Refining a helical minibinder against ribosomal protein bL21

The surface that the binder covers is a set of strands and their neighboring loops, where hydrophobic side chains lie among polar and charged ones. It belongs to bL21, a protein of the large ribosomal subunit, here from Actinomycetota. All structures and changes in binding described below are computed, not measured.

Target sequence: MSEQEESYPVYAIVRAGGRQEKVSVDDVLNIDKVSDETGATITWQPILVVDGDNVISDVDKLSGYTVSAEVLGETKGPKINILKYKNKTGYKKRQGHRQKHTQVRVTGIAAK

Starting binder, 64 residues: SSDDDDERIERIARLLIKFIEDRIKAAGGDGDPDDLSDEILDLVELAIEIVEDLKDEAARRRRS

This is the structural model for those sequences.
Amino acid sequence: MSEQEESYPVYAIVRAGGRQEKVSVDDVLNIDKVSDETGATITWQPILVVDGDNVISDVDKLSGYTVSAEVLGETKGPKINILKYKNKTGYKKRQGHRQKHTQVRVTGIAAK
Amino acid sequence: SSDDDDERIERIARLLIKFIEDRIKAAGGDGDPDDLSDEILDLVELAIEIVEDLKDEAARRRRS
Repeated sequence: MSEQEESYPVYAIVRAGGRQEKVSVDDVLNIDKVSDETGATITWQPILVVDGDNVISDVDKLSGYTVSAEVLGETKGPKINILKYKNKTGYKKRQGHRQKHTQVRVTGIAAK
Repeated sequence: SSDDDDERIERIARLLIKFIEDRIKAAGGDGDPDDLSDEILDLVELAIEIVEDLKDEAARRRRS
């Protein structure tokens, strides 16, 4: 096969911490705090996967997929402050003063 | 090359629209459409982001 062999990125929509998030491998997200420690792997069941030419939304087929992420740690304090999307505002990143978040990096979206 | 990528992206976009339509039908048959609007709108926004990422990836591949 002489054509371009590289696969397209796989995308998923997951419900992470009560929110729907679009993810791809290597994305970094801030989610509601989880008890997992830094370096641990957490998994989600996706509600939609785009893999190659396929959109997978059937529950039976989705059960064969897992989205994996590695815990990078908590944010640097009780206050959430990040990120590049909106520095100071952004209901996406500011969820109240006492809320805690866990930062994760998506490591895989793959069939089991 | 760009035509093949465009056709693929368009097909995926139609499948994403179908997914969203199925979610709307599941809610609209038994539920109040207003109750689902925020979650459905989130899904629409996320689907658009996926399509945009596919287009960006295809553009990167054309340059390589």

The binder presents two helices to this surface. Each design makes several replacements, always in the binder, and is compared with the parent, the best design so far. Because replacements arrive together, an outcome belongs to the whole set.

The first design is F19Q/L46E/R61T. Phe19 rests on target Leu48 and Ser57, Leu46 lies across target Ile13, Gln20, Glu21 and Lys22, and Arg61 hydrogen-bonds to the backbone of target Glu6 and Ser7. If these replacements are made, the binder is predicted to bind far worse. No reliable complex emerges. Putting polar groups at two hydrophobic contacts, with a carboxylate beside target Ile13, is a plausible cause.

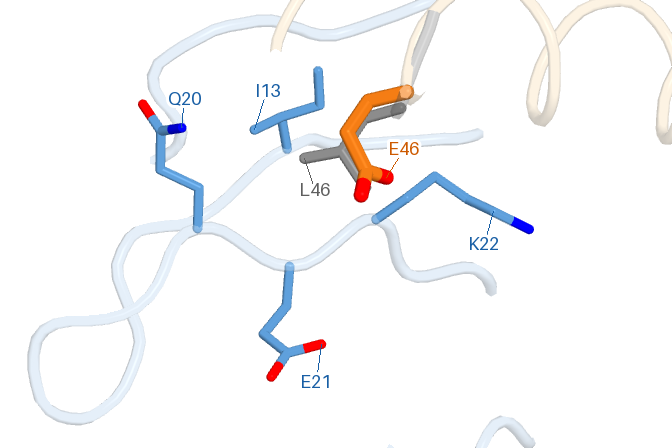
L46E on the parent's pose near target Ile13, Gln20, Glu21 and Lys22, with the old side chain gray, the new one orange and target residues blue. Here and below, any dashes link polar atoms that lie close in one sampled model; the discussion ignores those that don't recur across predictions.

In L15A/L16A/R61I, both leucines being replaced touch target Val55, and Leu16 also reaches target Leu48. The set probably impairs binding severely, according to the prediction. Ala15 still meets Val55, but Ala16 hardly does, and Ile61 rests on target Tyr8 without the arginine's hydrogen bonds. A methyl group seems too small to fill the space that Leu16 leaves.

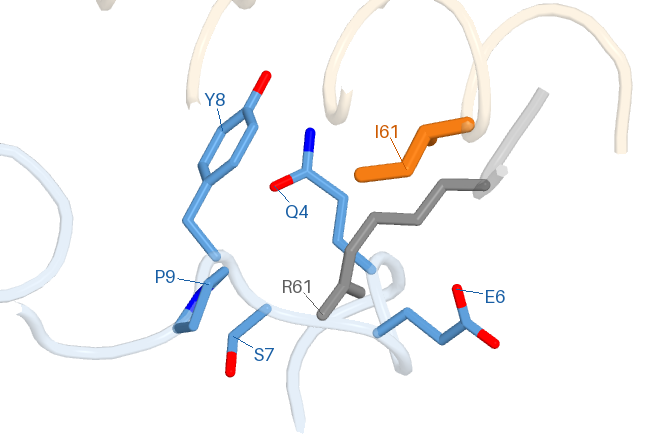
R61I beside target Glu6, Ser7, Tyr8 and Pro9.

R8G/F19L/D53Y alters Phe19 and two charged residues. Arg8 lies against target Tyr8, bonds to the backbone of target Gly52 and pairs with target Asp53, while the binder's own Asp53 pairs with target Lys22. The calculation flags a possible large loss of affinity and finds no dependable pose. Both salt bridges are forfeited, and glycine may also loosen the first helix.

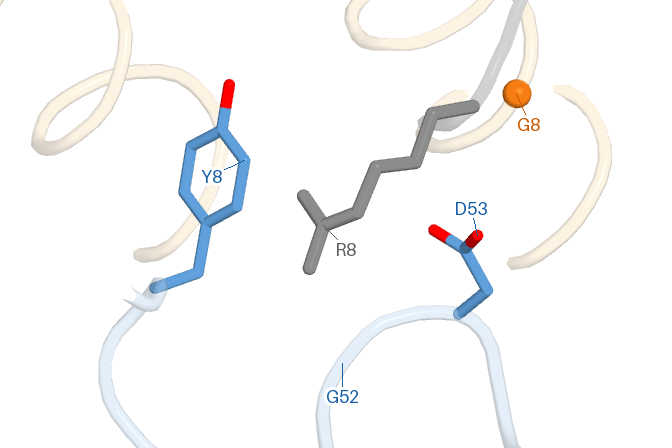
R8G on the parent's pose near target Tyr8, Gly52 and Asp53.

R8L/I50V/R61E changes both of those arginines and Ile50, which sits among target Tyr11, Ile13, Lys22 and Val50. The modelled complex binds much less tightly than the parent's, and its geometry is uncertain. Valine may underfill the site, and Glu61 would bring negative charge to an already acidic target loop.

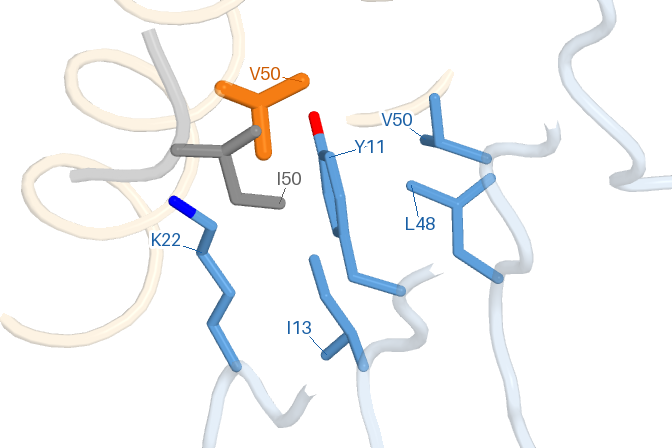
I50V among target Tyr11, Ile13, Lys22, Leu48 and Val50.

Next comes F19Y/I50E/A58V, which revisits the packing residues Phe19 and Ile50 and enlarges Ala58, a residue that only grazes target Tyr8. The predicted call is sharply reduced binding. With no trustworthy pose to inspect, one suspect is the cost of burying a carboxylate between target Ile13 and Val50.

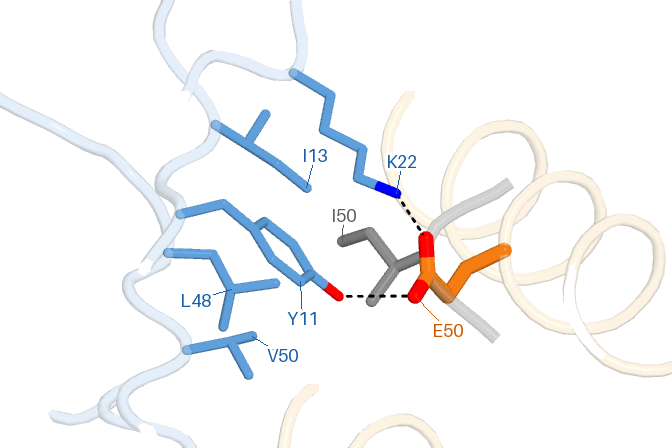
I50E among target Tyr11, Ile13, Lys22, Leu48 and Val50.

F19L/E39M/L46Y replaces Phe19, Leu46 and Glu39, which forms a salt bridge with target Arg15 and a backbone hydrogen bond to target Gln20. This variant behaves in the model as a badly compromised binder, without a settled pose. Methionine cannot pair with arginine, and tyrosine may be too bulky for the space Leu46 occupies.

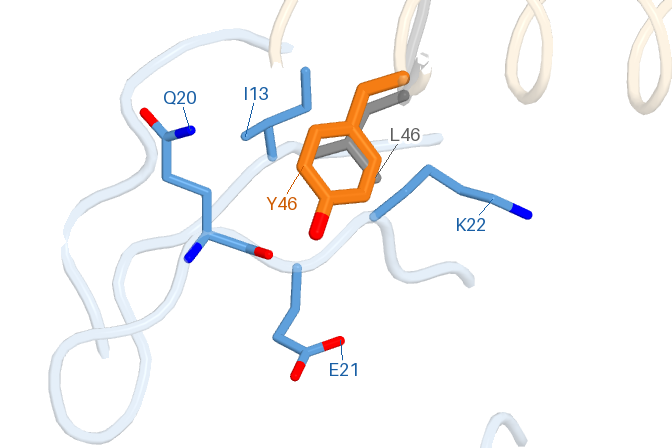
L46Y on the parent's pose near target Ile13, Gln20, Glu21 and Lys22.

In L43F/L54F/E57Q, the outgoing Leu43 touches target Ile13 and Gln20, Leu54 touches target Tyr11, and Glu57 touches target Tyr8. With these replacements, the binder is expected to bind worse. Phe43 trades Ile13 for target Ile47, Phe54 moves to target Val50 and Val55, and Gln57 stays on Tyr8. Binder Ile50 also leaves Ile13, and the hydrogen bonds from binder Asp5 and Glu39 disappear, suggesting that the rings disturb the seating of the helices.

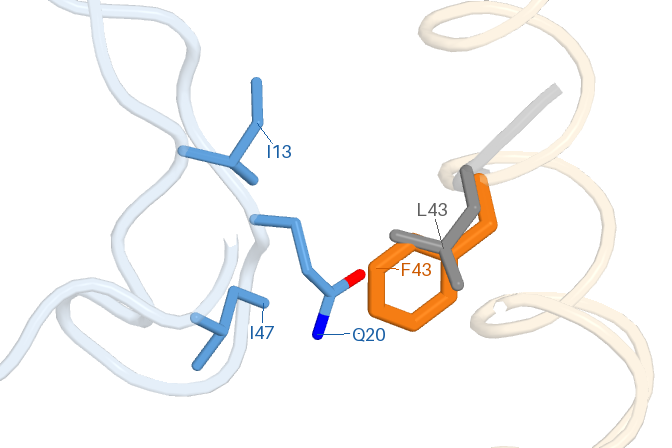
L43F beside target Ile13, Gln20 and Ile47.

R23W/D42Y/E49Y puts aromatics at the margins, where Arg23 brushes target Ile47, Asp42 brushes target Gln20 and Glu49 lies on target Lys22. The predicted effect is impaired binding. Tyr42 packs against target Arg19 and Gln20 and bonds to the latter's backbone, Tyr49 keeps Lys22, and Trp23 contributes little contact. Meanwhile binder Leu16 loses target Val55 and Leu43 loses target Ile13, so the peripheral gains may come at the expense of central packing.

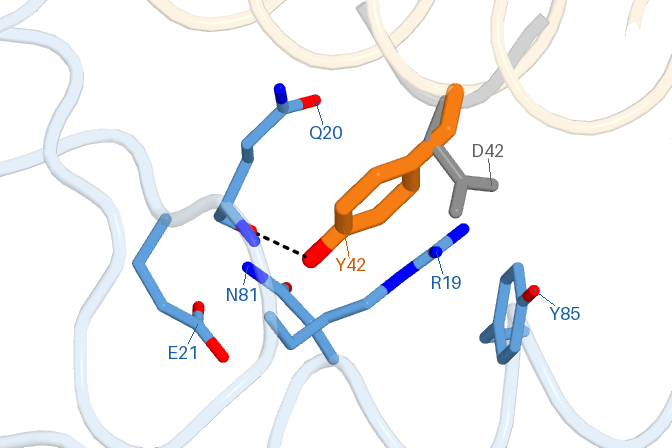
D42Y near target Arg19, Gln20 and Glu21, with the parent laid onto the new pose.

R8Y/E39D/L54Q replaces the arginine by target Gly52 and Asp53, the glutamate paired with target Arg15, and the leucine on target Tyr11. The calculation signals a possible affinity gain. Binder Tyr8 gives up the salt bridge but packs on target Tyr8 and Gly52, retaining the hydrogen bond to the Gly52 backbone. Asp39 preserves the pairing with Arg15, and Gln54 touches both target Tyr8 and Tyr11. The set probably succeeds by keeping key polar contacts while extending the packing around the target's tyrosines. All three replacements pass into the new parent.

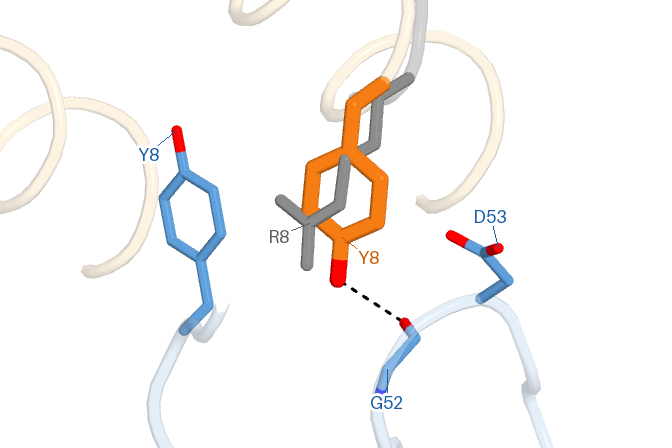
R8Y beside target Tyr8, Gly52 and Asp53.

Y8N/L43K/R61G removes that new tyrosine, the leucine on target Ile13 and the arginine bonded to the backbone of target Glu5 and Ser7. The complex is computed to be far weaker than the parent's, and no convincing pose is found. Asparagine lacks the ring's surface, and lysine would place a charge against a hydrophobic side chain.

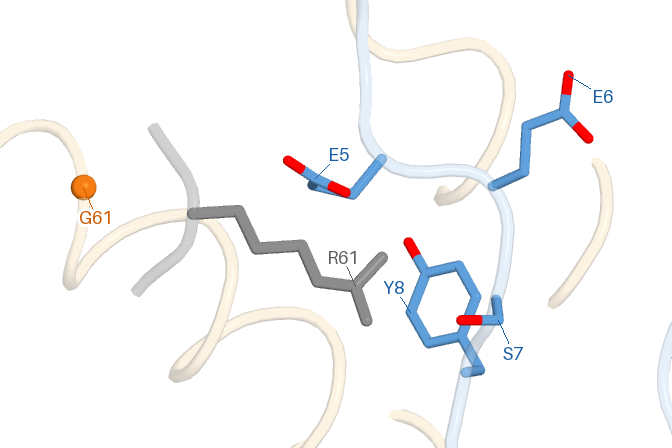
R61G on the parent's pose near target Glu5, Glu6, Ser7 and Tyr8.

L43I/E49D/Q54R changes Leu43 on target Ile13 and Gln20, Glu49 at the fringe of target Lys22, and Gln54 on the target's tyrosines. The prediction is a steep reduction in binding. Arg54 adds hydrogen bonds to the backbone of target Pro9 and Gly52, and Asp49 touches Lys22. However, Ile43 misses Ile13, binder Ile12 loses target Val50, and Asp5 and Asp39 lose hydrogen bonds. Leucine's shape may matter here, since its isomer does not reproduce its contacts.

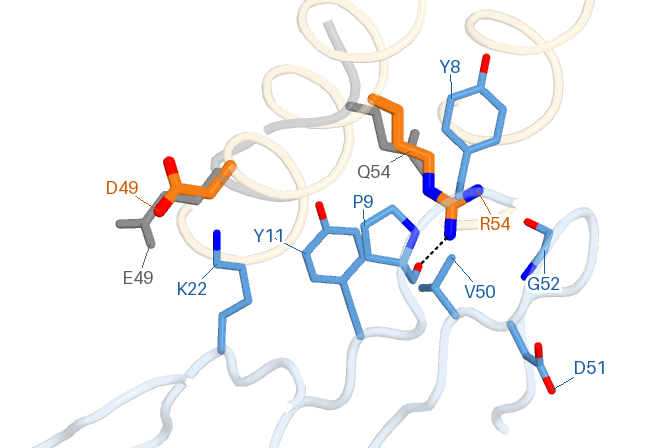
Q54R and E49D near target Tyr8, Pro9, Tyr11, Lys22 and Gly52.

In D5N/R23F/E49I, Asp5 is the hydrogen-bond partner of target Tyr8, while Arg23 and Glu49 scarcely reach the target. The variant is modelled as a severely compromised binder with no reliable pose. Asparagine is a weaker acceptor than aspartate, but these few contacts do not readily explain so large a loss.

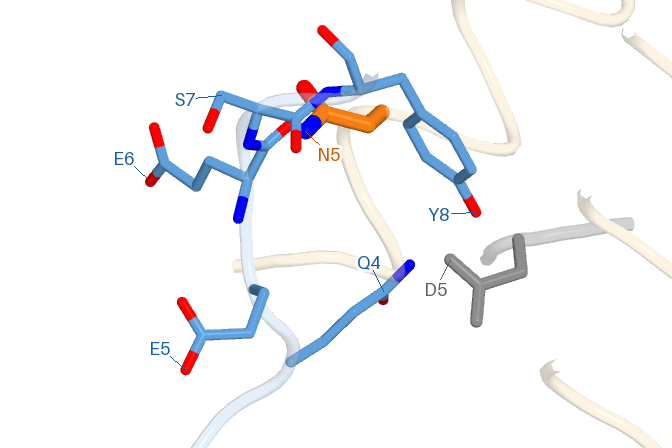
D5N on the parent's pose near target Glu5, Glu6, Ser7 and Tyr8.

L15Y/L16T/E57D replaces the two leucines on target Val55 and shortens the glutamate on target Tyr8. If this is done, the binder is expected to bind much worse. The complex cannot be placed with confidence. Threonine is smaller, more polar and less favorable in a helix than leucine, so it may cover target Leu48 and Val55 poorly.

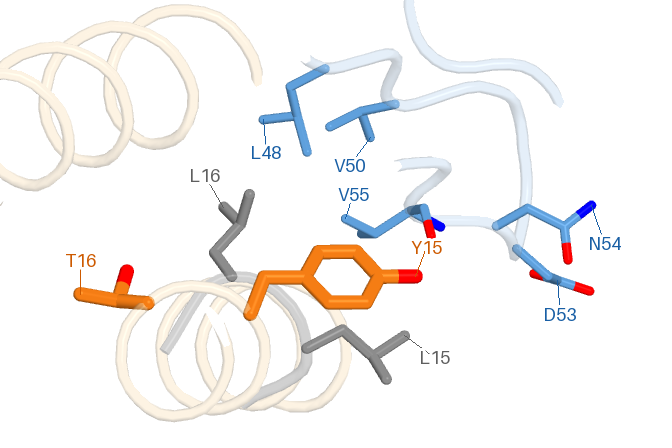
L16T and L15Y on the parent's pose near target Leu48, Val50, Asp53 and Val55.

R11K/L16M/E49Q makes conservative changes to Arg11, paired with target Asp53, to Leu16, on target Leu48 and Val55, and to the marginal Glu49. In the prediction, it probably impairs binding greatly. Yet Lys11 keeps the salt bridge and adds a hydrogen bond, Met16 keeps both partners, and Gln49 touches target Lys22. The contacts do not account for this result.

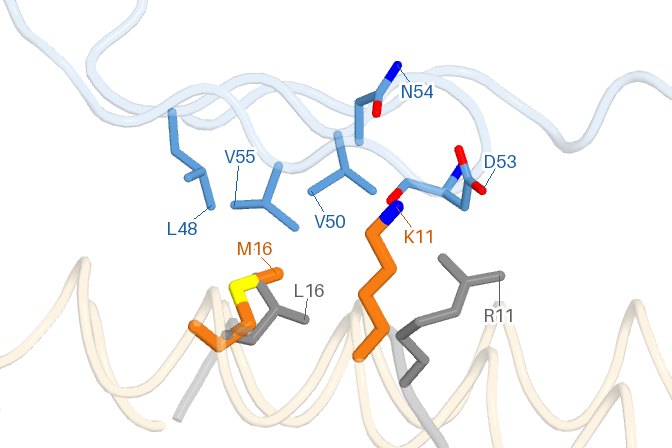
L16M and R11K near target Leu48, Val50, Asp53 and Val55.

Y8L/I12F/I50Y replaces binder Tyr8, bonded to target Gly52, and the two isoleucines that share target Val50. The model flags a possible major loss of affinity and offers no credible pose. Leucine cannot supply a side-chain hydrogen bond, and two rings may overcrowd the middle of the interface.

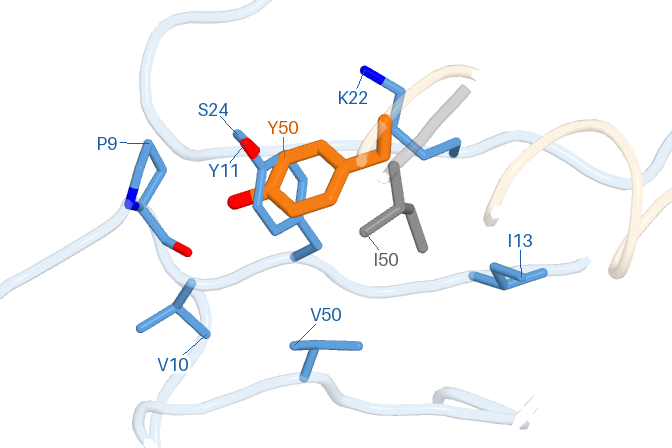
I50Y on the parent's pose near target Tyr11, Ile13, Lys22 and Val50.

D4E/L15K/D42S changes Leu15, on target Val55, and two aspartates that only skim target Gln4 and Gln20. The complex is predicted to bind more tightly than the parent's. Lys15 still lies on Val55, and it adds a salt bridge to target Asp53 and a hydrogen bond to that residue's backbone. Ser42 bonds to Gln20, while Glu4 makes no lasting contact and binder Leu16 loses target Leu48. Lysine seems suited to this boundary, offering a hydrocarbon stem to the valine and a charged tip to the aspartate. This design becomes the parent.

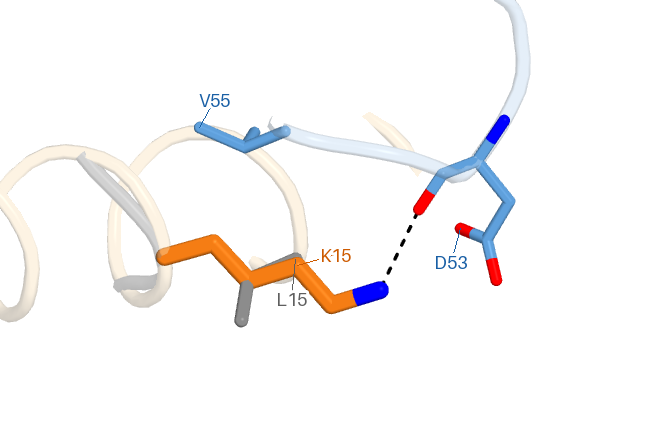
L15K beside target Asp53 and Val55.

D5N/L43D/R61E alters the aspartate bonded to target Tyr8, the leucine on target Ile13 and the arginine bonded to target Ser7. The computed verdict is greatly reduced binding, with no well-defined pose. Aspartate is likely a poor cover for Ile13, and the acidic target loop may repel Glu61.

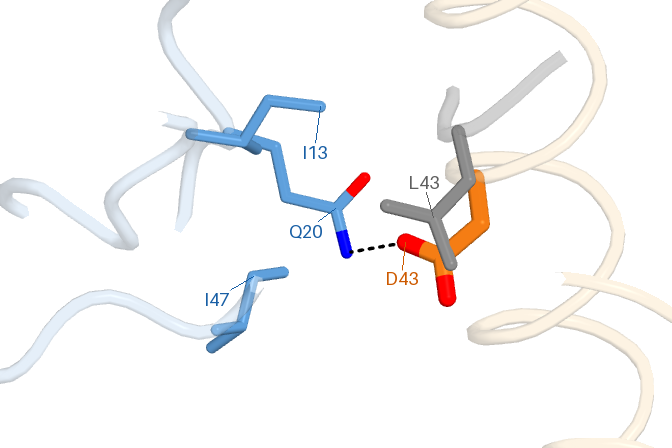
L43D near target Ile13, Gln20 and Ile47.

In E49W/Q54F/E57T, Glu49 starts at the edge of target Lys22, Gln54 on target Tyr8 and Tyr11, and Glu57 on target Tyr8. The variant behaves in the model as roughly equivalent to the parent, which is retained. Trp49 packs on Lys22, Phe54 adds target Pro9 and Val50, and Thr57 adds target Glu6. Binder Arg60 and Arg61 gain salt bridges, but Lys15 loses its own, so gains and losses may cancel.

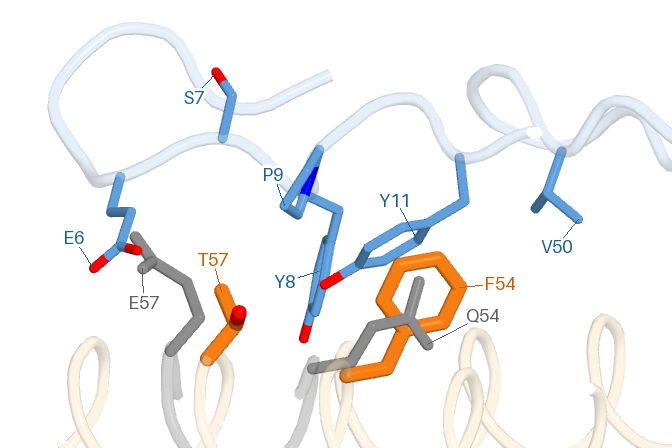
Q54F and E57T near target Glu6, Tyr8, Pro9, Tyr11 and Val50.

The best design overall is therefore D4E/R8Y/L15K/E39D/D42S/L54Q, which has a confidently modelled interface and is predicted to bind better than the starting binder.

Final sequence: SSDEDDEYIERIARKLIKFIEDRIKAAGGDGDPDDLSDDILSLVELAIEIVEDQKDEAARRRRS

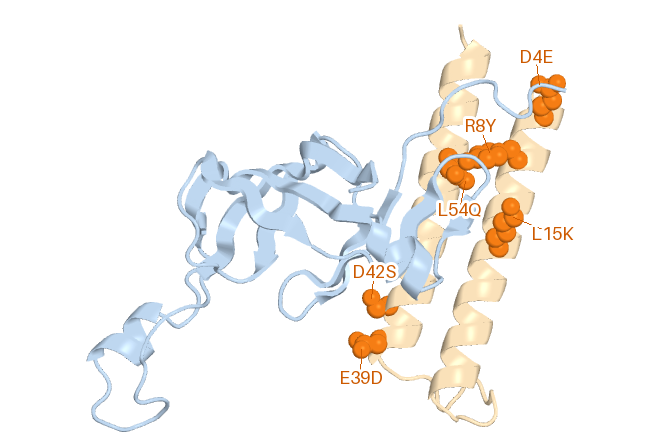
The final complex, with the target pale blue, the binder pale orange and the side chains that differ from the start as orange spheres.

The predictions favor a hydrophobic center of well-matched size, although no replacement is tested alone. Binder Ile12 and Leu16 cover target Val55, Phe19 covers Leu48, Leu43 and Leu46 cover Ile13, and Ile50 covers Tyr11 and Val50. Every design that changes one of these binder residues is predicted to lose affinity, so charges, added bulk and even close analogues are best avoided there.

Around this center, the predictions favor side chains that match their polar neighbors. Binder Arg11 and Lys15 pair with target Asp53, binder Asp39 with target Arg15, and binder Asp53 with target Lys22. Binder Tyr8 packs and hydrogen-bonds at target Gly52, Gln54 lies along the target's tyrosines, and Ser42 bonds to target Gln20. Binder Asp5 and Arg61, which hold the target's N-terminal loop, are worth keeping. Extra contacts at the rim do not by themselves improve predicted binding, and the designs that add them while losing packing on target Ile13 fare worse.